# Tuning a nanobody against a cohesin domain

How does a binder grip a surface with so few chemical handles? This site, on a cohesin domain-containing protein from a Bacillota bacterium, consists of β-strands rich in threonine, alanine and glycine, with a few branched hydrophobic residues and no charged side chains. A partner has to work with backbone groups, hydroxyls and small nonpolar patches.

Target sequence: MSAVPTAAPAIGATATIKNLQCATLTDQVVFSMTFELAISYQSGATVTNTFSVPYANGLAVPGTVAGMACDIAATITGGTVNINVGSTLASWSIAFTITANTFFPPPQAIDVDSNVAQKV

Starting nanobody: QVQLVESGGGLVQAGGSLRLSCAASRRTSKIEAMAWFRQAPGKEREFVAKIQFPGDSTTYGDSVKGRFTISRDKGKNTVYLQMDSLKPEDTAVYYCAASTYYVFGNNEAGFDYWGQGTQVTVSS

Modelled complex:
Amino acid sequence: MSAVPTAAPAIGATATIKNLQCATLTDQVVFSMTFELAISYQSGATVTNTFSVPYANGLAVPGTVAGMACDIAATITGGTVNINVGSTLASWSIAFTITANTFFPPPQAIDVDSNVAQKV
Amino acid sequence: QVQLVESGGGLVQAGGSLRLSCAASRRTSKIEAMAWFRQAPGKEREFVAKIQFPGDSTTYGDSVKGRFTISRDKGKNTVYLQMDSLKPEDTAVYYCAASTYYVFGNNEAGFDYWGQGTQVTVSS
């Protein structure tokens, strides 16, 4: 008995970062952004599904105070996209780098754990 | 809108070298990746090389590893493909492709902008 359907494999994926913002708190820089993902797969024709994945985190930065200015940049550096065979579920991870500057402390380059996995 | 212009194709004898160039327009969107694909007559288009602009990480198709090198000019949207130790099997139309998004993997579906192609012919 063969009852397990096969899902079409992913043939490509892209990502970008939107709406990147930061703020300073006591000893912390908080930030938020949205990953905009597009995943393509072959199912007769090419089909593209899009996802918006919000992300926010805080970085310990001793010496910051609320109300300091910040500049922030984020760059995607890697990651993976997987489609589970026999299902419609996808998982992904995104590697990225955050660089934050505050105007009283010296500039800091901060690497953030970038593995983000989400069932769709 | 991104416009891509390939140049540098031509005829070369087996064992020779050739350098392709692809220039992308600077006035539309920030380009995140550029790649080369090729298509020989009667075959499907195949991946040759990709450079991901953040960090300049590169990947290569198995058939060209060790012989081809993708590079770019920093500060410009221009990529190059240095093709060494060319074989008759490398004969194809070579296409430049670009994406304004981070591209996972090496599939052509990740690229939205394509050049017109440049012919490379390797004689035996």

All structures and effects on binding described here were computed, not measured in a laboratory. Numbering runs sequentially along each chain rather than following an antibody scheme.

In the starting model, the binder's CDR3 made most of the contacts, with the backbones of Y102 and F104 hydrogen-bonded to those of target A15 and A13. Each candidate was built from, and compared with, the best design so far, called the current lead.

## Y102D+V103S

Think of Y102D+V103S as a large predicted downgrade to binding. Binder Y102 had rested against target I76, T77 and G78, while V103 only grazed target A13 and T14. The candidate could not be placed reliably on the target. Trading a ring for a charge probably suited this uncharged patch poorly, though the serine may have contributed.

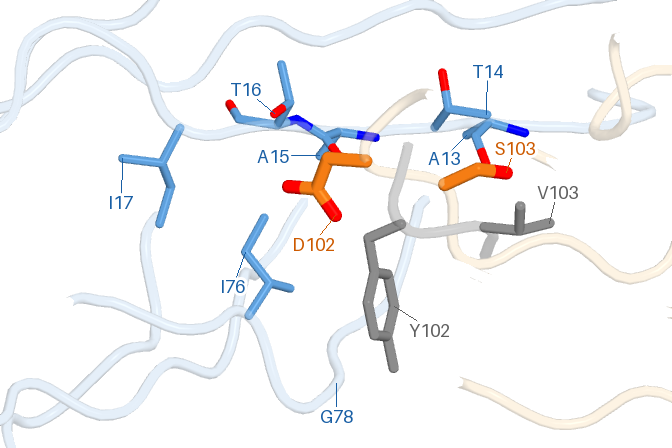
Y102D+V103S is overlaid on the earlier pose near target A13–I17, I76 and G78, with old side chains gray, new ones orange and target residues blue. Only one of the repeated predictions is pictured each time, with dashes for its possible hydrogen bonds; the text follows the consensus of the predictions, so the two can differ.

## Y102S+F104N

Y102S+F104N was expected to weaken binding severely. Binder F104 had covered target A13–A15, G79 and V81, and no dependable binding mode emerged once it and Y102 became small and polar. Backbone hydrogen bonds remained chemically possible, suggesting that they needed support from side-chain packing.

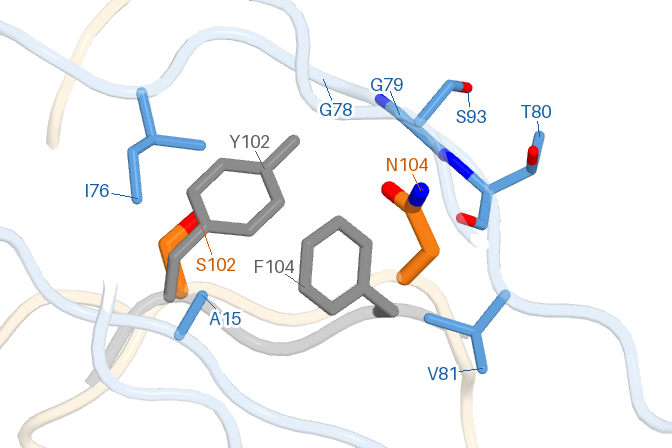
Y102S+F104N is overlaid on the earlier pose near target A15, I76, G78–V81 and S93.

## Y102F+G110L

Applied to this binder, Y102F+G110L was predicted to be beneficial. F102 kept the tyrosine's packing and backbone pairing but lost its hydrogen bonds to the backbone of target T77 and G78. Where G110 had only brushed target T14, leucine lay against target I11, G12 and A13. Elsewhere, binder F104 gained contact with target G78, and binder N107 lost its hydrogen bond to target I11.

The added nonpolar contact plausibly outweighed the lost bonds, although this pair alone could not separate the effects. Both changes entered the current lead.

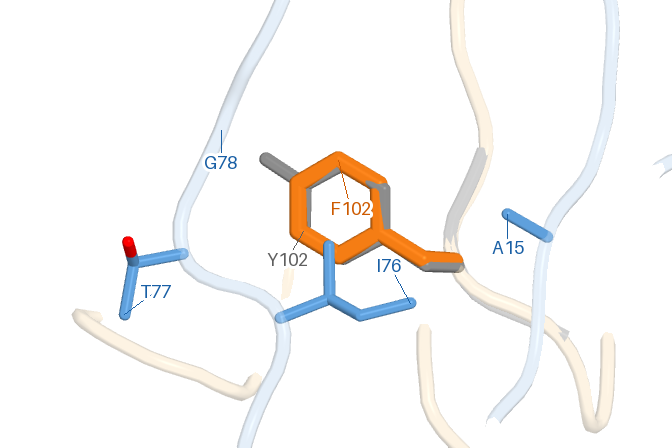
Y102F is shown beside target A15 and I76–G78.

## F104V+A109V

Think of F104V+A109V as neutral for predicted binding. V104 kept the backbone bond to target A13 and the contact with G79, and reached T80, but gave up target T14, A15, G78 and V81. Binder residue 109 went from skimming target I11 to meeting T46. Gains may have offset losses, and the current lead stayed.

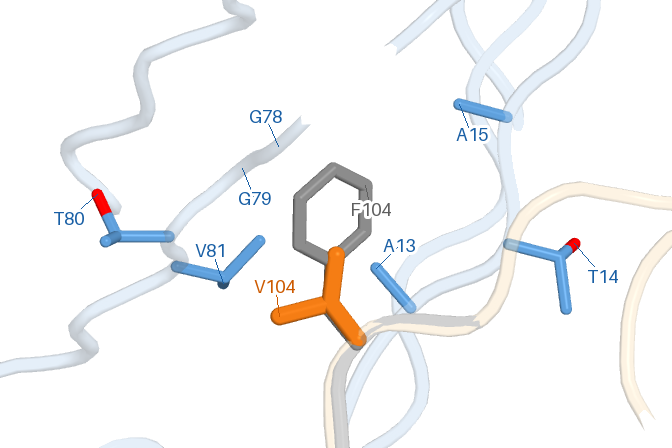
F104V is shown among target A13–A15 and G78–V81.

## P54Q+F102L

P54Q+F102L was expected to weaken binding sharply. Binder P54, in CDR2, had leaned on target T75, and F102 on target I76–G78. The candidate's placement was uncertain. Leucine is hydrophobic but lacks a flat face, which might matter here, though the glutamine could also have been responsible.

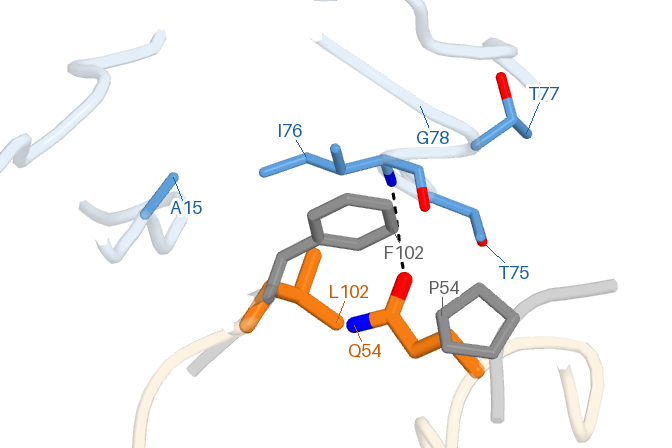
P54Q+F102L is shown with target A15 and T75–G78.

## P54L+F102V

Applied to the current lead, P54L+F102V was predicted to be strongly detrimental. Both replacements were nonpolar, yet the model found no trustworthy arrangement to succeed the old contacts with target T75–G78. Hydrophobicity alone seemed insufficient: valine may have been too short, or leucine awkward in CDR2.

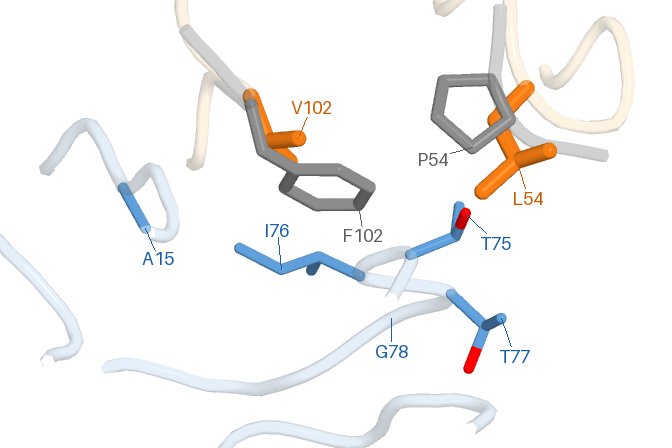
P54L+F102V is shown with target A15 and T75–G78.

## F104M

Think of F104M as a predicted upgrade to binding. Methionine retained the backbone bond to target A13 and the packing against A13 and G79. It relinquished target T14, A15, G78 and V81 but reached T80 and I94. Its flexible, unbranched chain probably found nonpolar surface that the rigid ring could not, and it joined the current lead.

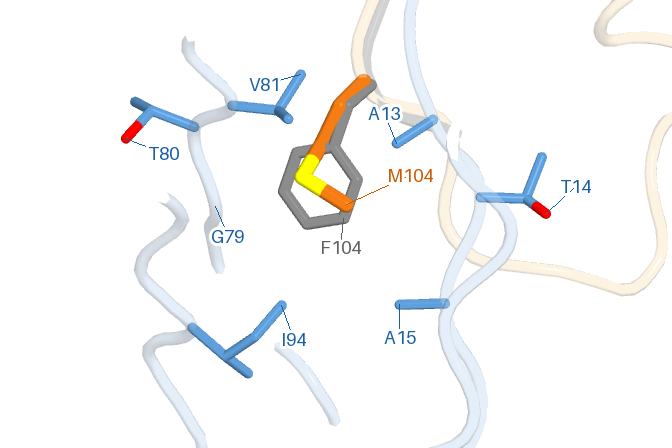
F104M is shown among target A13–A15, G79–V81 and I94.

## Y101F+G105T

Y101F+G105T was expected to weaken binding greatly. Binder Y101 had lain against target T14 and T16, while G105 had only fleeting contact with target I11. The candidate gave no reliable complex. The tyrosine hydroxyl may have suited its threonine neighbours, or the loop may have needed glycine's conformational freedom; the old contacts could not settle which.

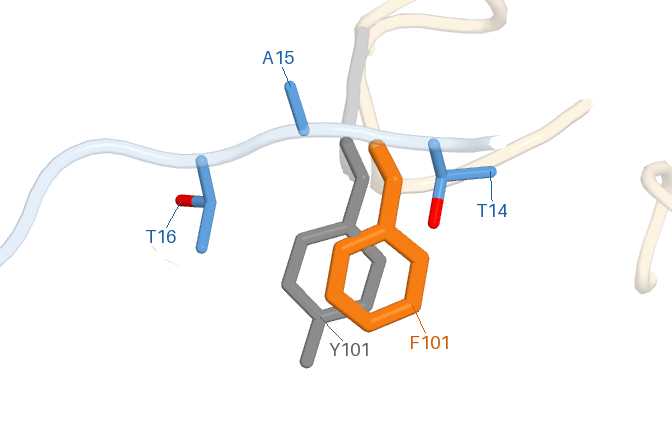
Y101F is shown beside target T14–T16.

## Q52N+P54G

Applied to the current lead, Q52N+P54G was predicted to be beneficial. Binder residue 52 made no lasting target contact before or after. Glycine replaced the proline's packing against target T75 with a light touch along T75–T77, and binder Y101 gained contact with target A15. A more pliable CDR2 may have let CDR3 settle, but the contacts explain little. Both changes were carried forward.

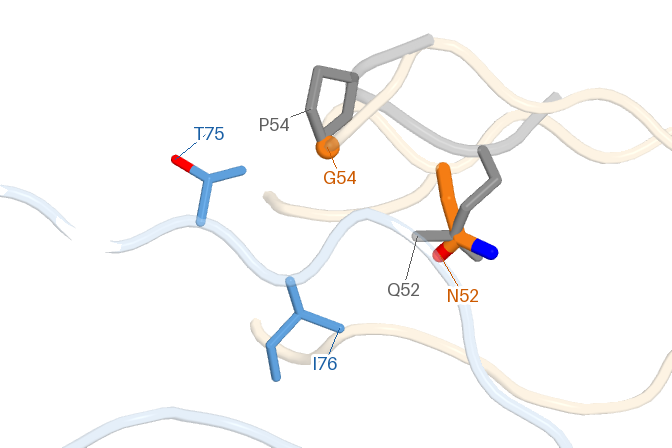
Q52N+P54G is shown near target T75 and I76.

## S57P

Think of S57P as making no real difference to predicted binding. The binder's serine had no persistent target contact, and proline merely grazed target T77. This CDR2 position seemed too peripheral to matter much, and S57 stayed.

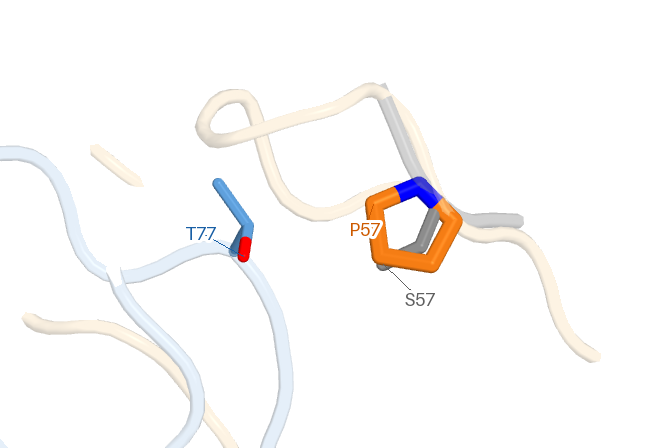
S57P is shown near target T77.

## F102V+L110N

F102V+L110N was expected to weaken binding drastically. It removed both the ring against target I76–G78 and the leucine against target I11–A13, and the binding geometry became uncertain. Losing nonpolar coverage on both patches was the likely cause, with neither change separable.

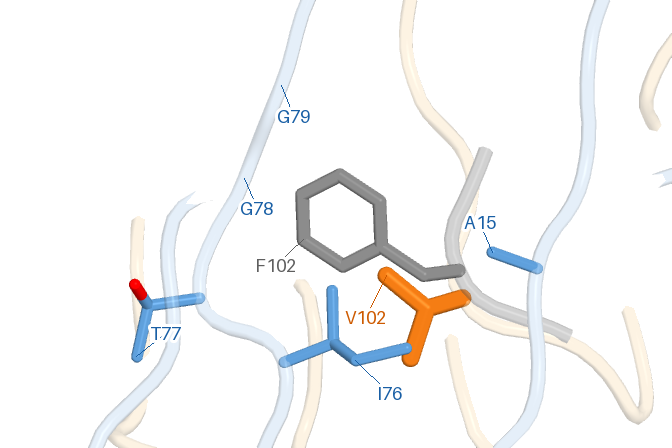
F102V is shown beside target A15 and I76–G79.

## M104R

Applied to the current lead, M104R was predicted to be highly detrimental. By this stage, binder M104 nestled among target A13, T14, G79, T80, V81 and I94. With arginine, no convincing complex was modelled. Arginine is also long and flexible, but it would probably have buried a charge with no acidic partner nearby.

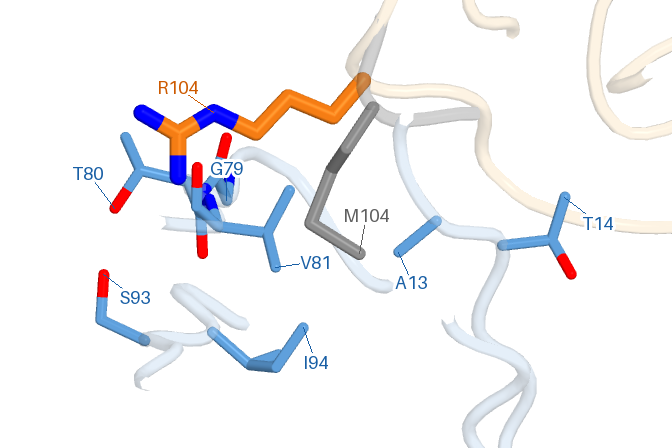
M104R is overlaid on the earlier pose near target A13, T14, G79–V81, S93 and I94.

## F102Y+L110G

Think of F102Y+L110G as a large predicted downgrade. Restoring the binder's tyrosine recovered the hydrogen bonds to the backbone of target T77 and G78. Glycine, however, abandoned target I11–A13 and only skimmed T14. The regained bonds apparently could not pay for the lost packing.

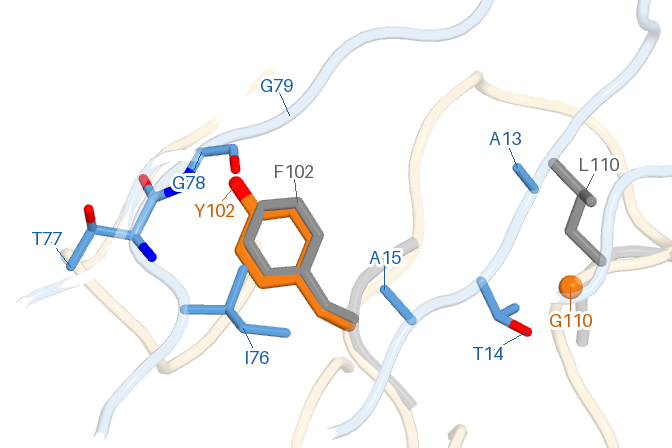
F102Y+L110G is shown with target A13–A15 and I76–G79.

## F102Y

F102Y alone was expected to leave binding much as it was. The tyrosine kept the backbone pairing with target A15 and the packing against I76–G78, this time without extra hydrogen bonds. Since either ring served, the previous candidate's loss pointed to removal of binder L110. The current lead kept F102.

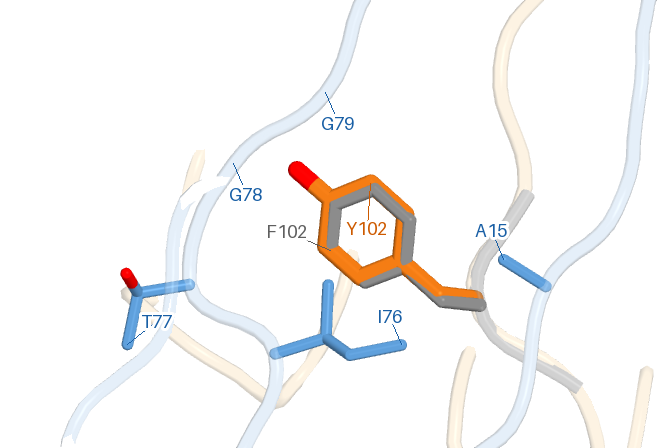
F102Y is shown beside target A15 and I76–G79.

## Y101H+L110S

Applied to the current lead, Y101H+L110S was predicted to be very detrimental. Histidine kept contact with target T14 and hydrogen-bonded to T16, but lost the packing against A15 and T16. Serine exchanged the leucine's coverage of target I11–A13 for a hydrogen bond to the A13 backbone. Such bonds must compete with water, which may explain why they did not compensate.

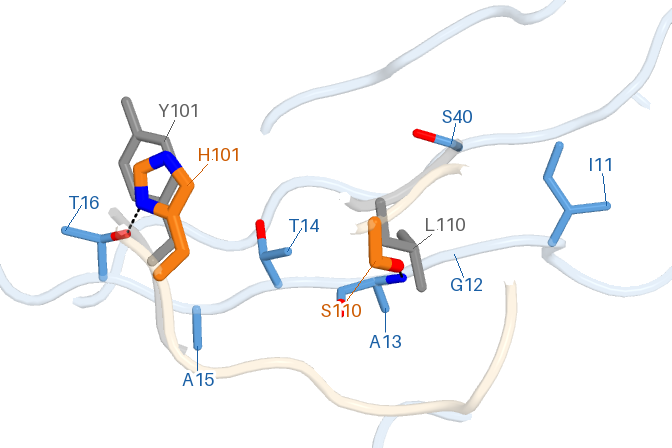
Y101H+L110S is shown with target I11–T16 and S40.

## What this target wants

The best design combined Q52N+P54G+Y102F+F104M+G110L. It was predicted to bind far better than the start, with a confidently modelled interface.

Final nanobody: QVQLVESGGGLVQAGGSLRLSCAASRRTSKIEAMAWFRQAPGKEREFVAKINFGGDSTTYGDSVKGRFTISRDKGKNTVYLQMDSLKPEDTAVYYCAASTYFVMGNNEALFDYWGQGTQVTVSS

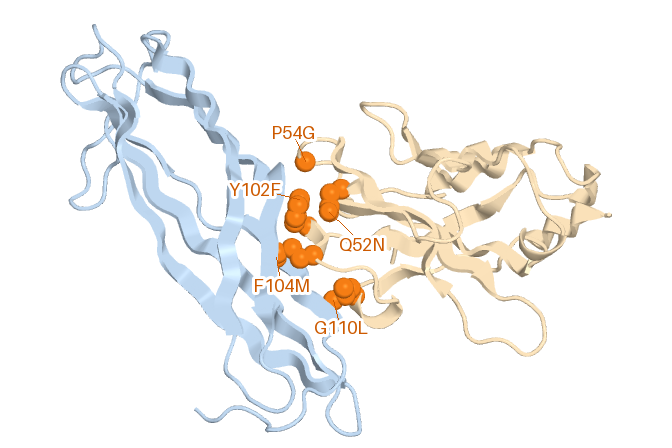
The final complex is shown with the target pale blue, the binder pale orange and side chains that differ from the start as orange spheres.

The predictions favor a CDR3 that pairs its backbone with target A13 and A15 and surrounds those bonds with nonpolar packing. At binder position 102, they favor phenylalanine or tyrosine against target I76–G78, although every nonaromatic replacement came with a second change. Position 104 did best with methionine reaching target I94, and position 110 with leucine covering target I11–A13.

Binder Y101, against target T14–T16, and G105 are worth retaining, though neither was tested alone, and binder N107 adds contact with target I11. In CDR2, N52 and G54 were favored as a pair.

The predictions argue against charge at 104, against small or polar residues at 102 and 110, and against giving up hydrophobic coverage to gain a hydrogen bond.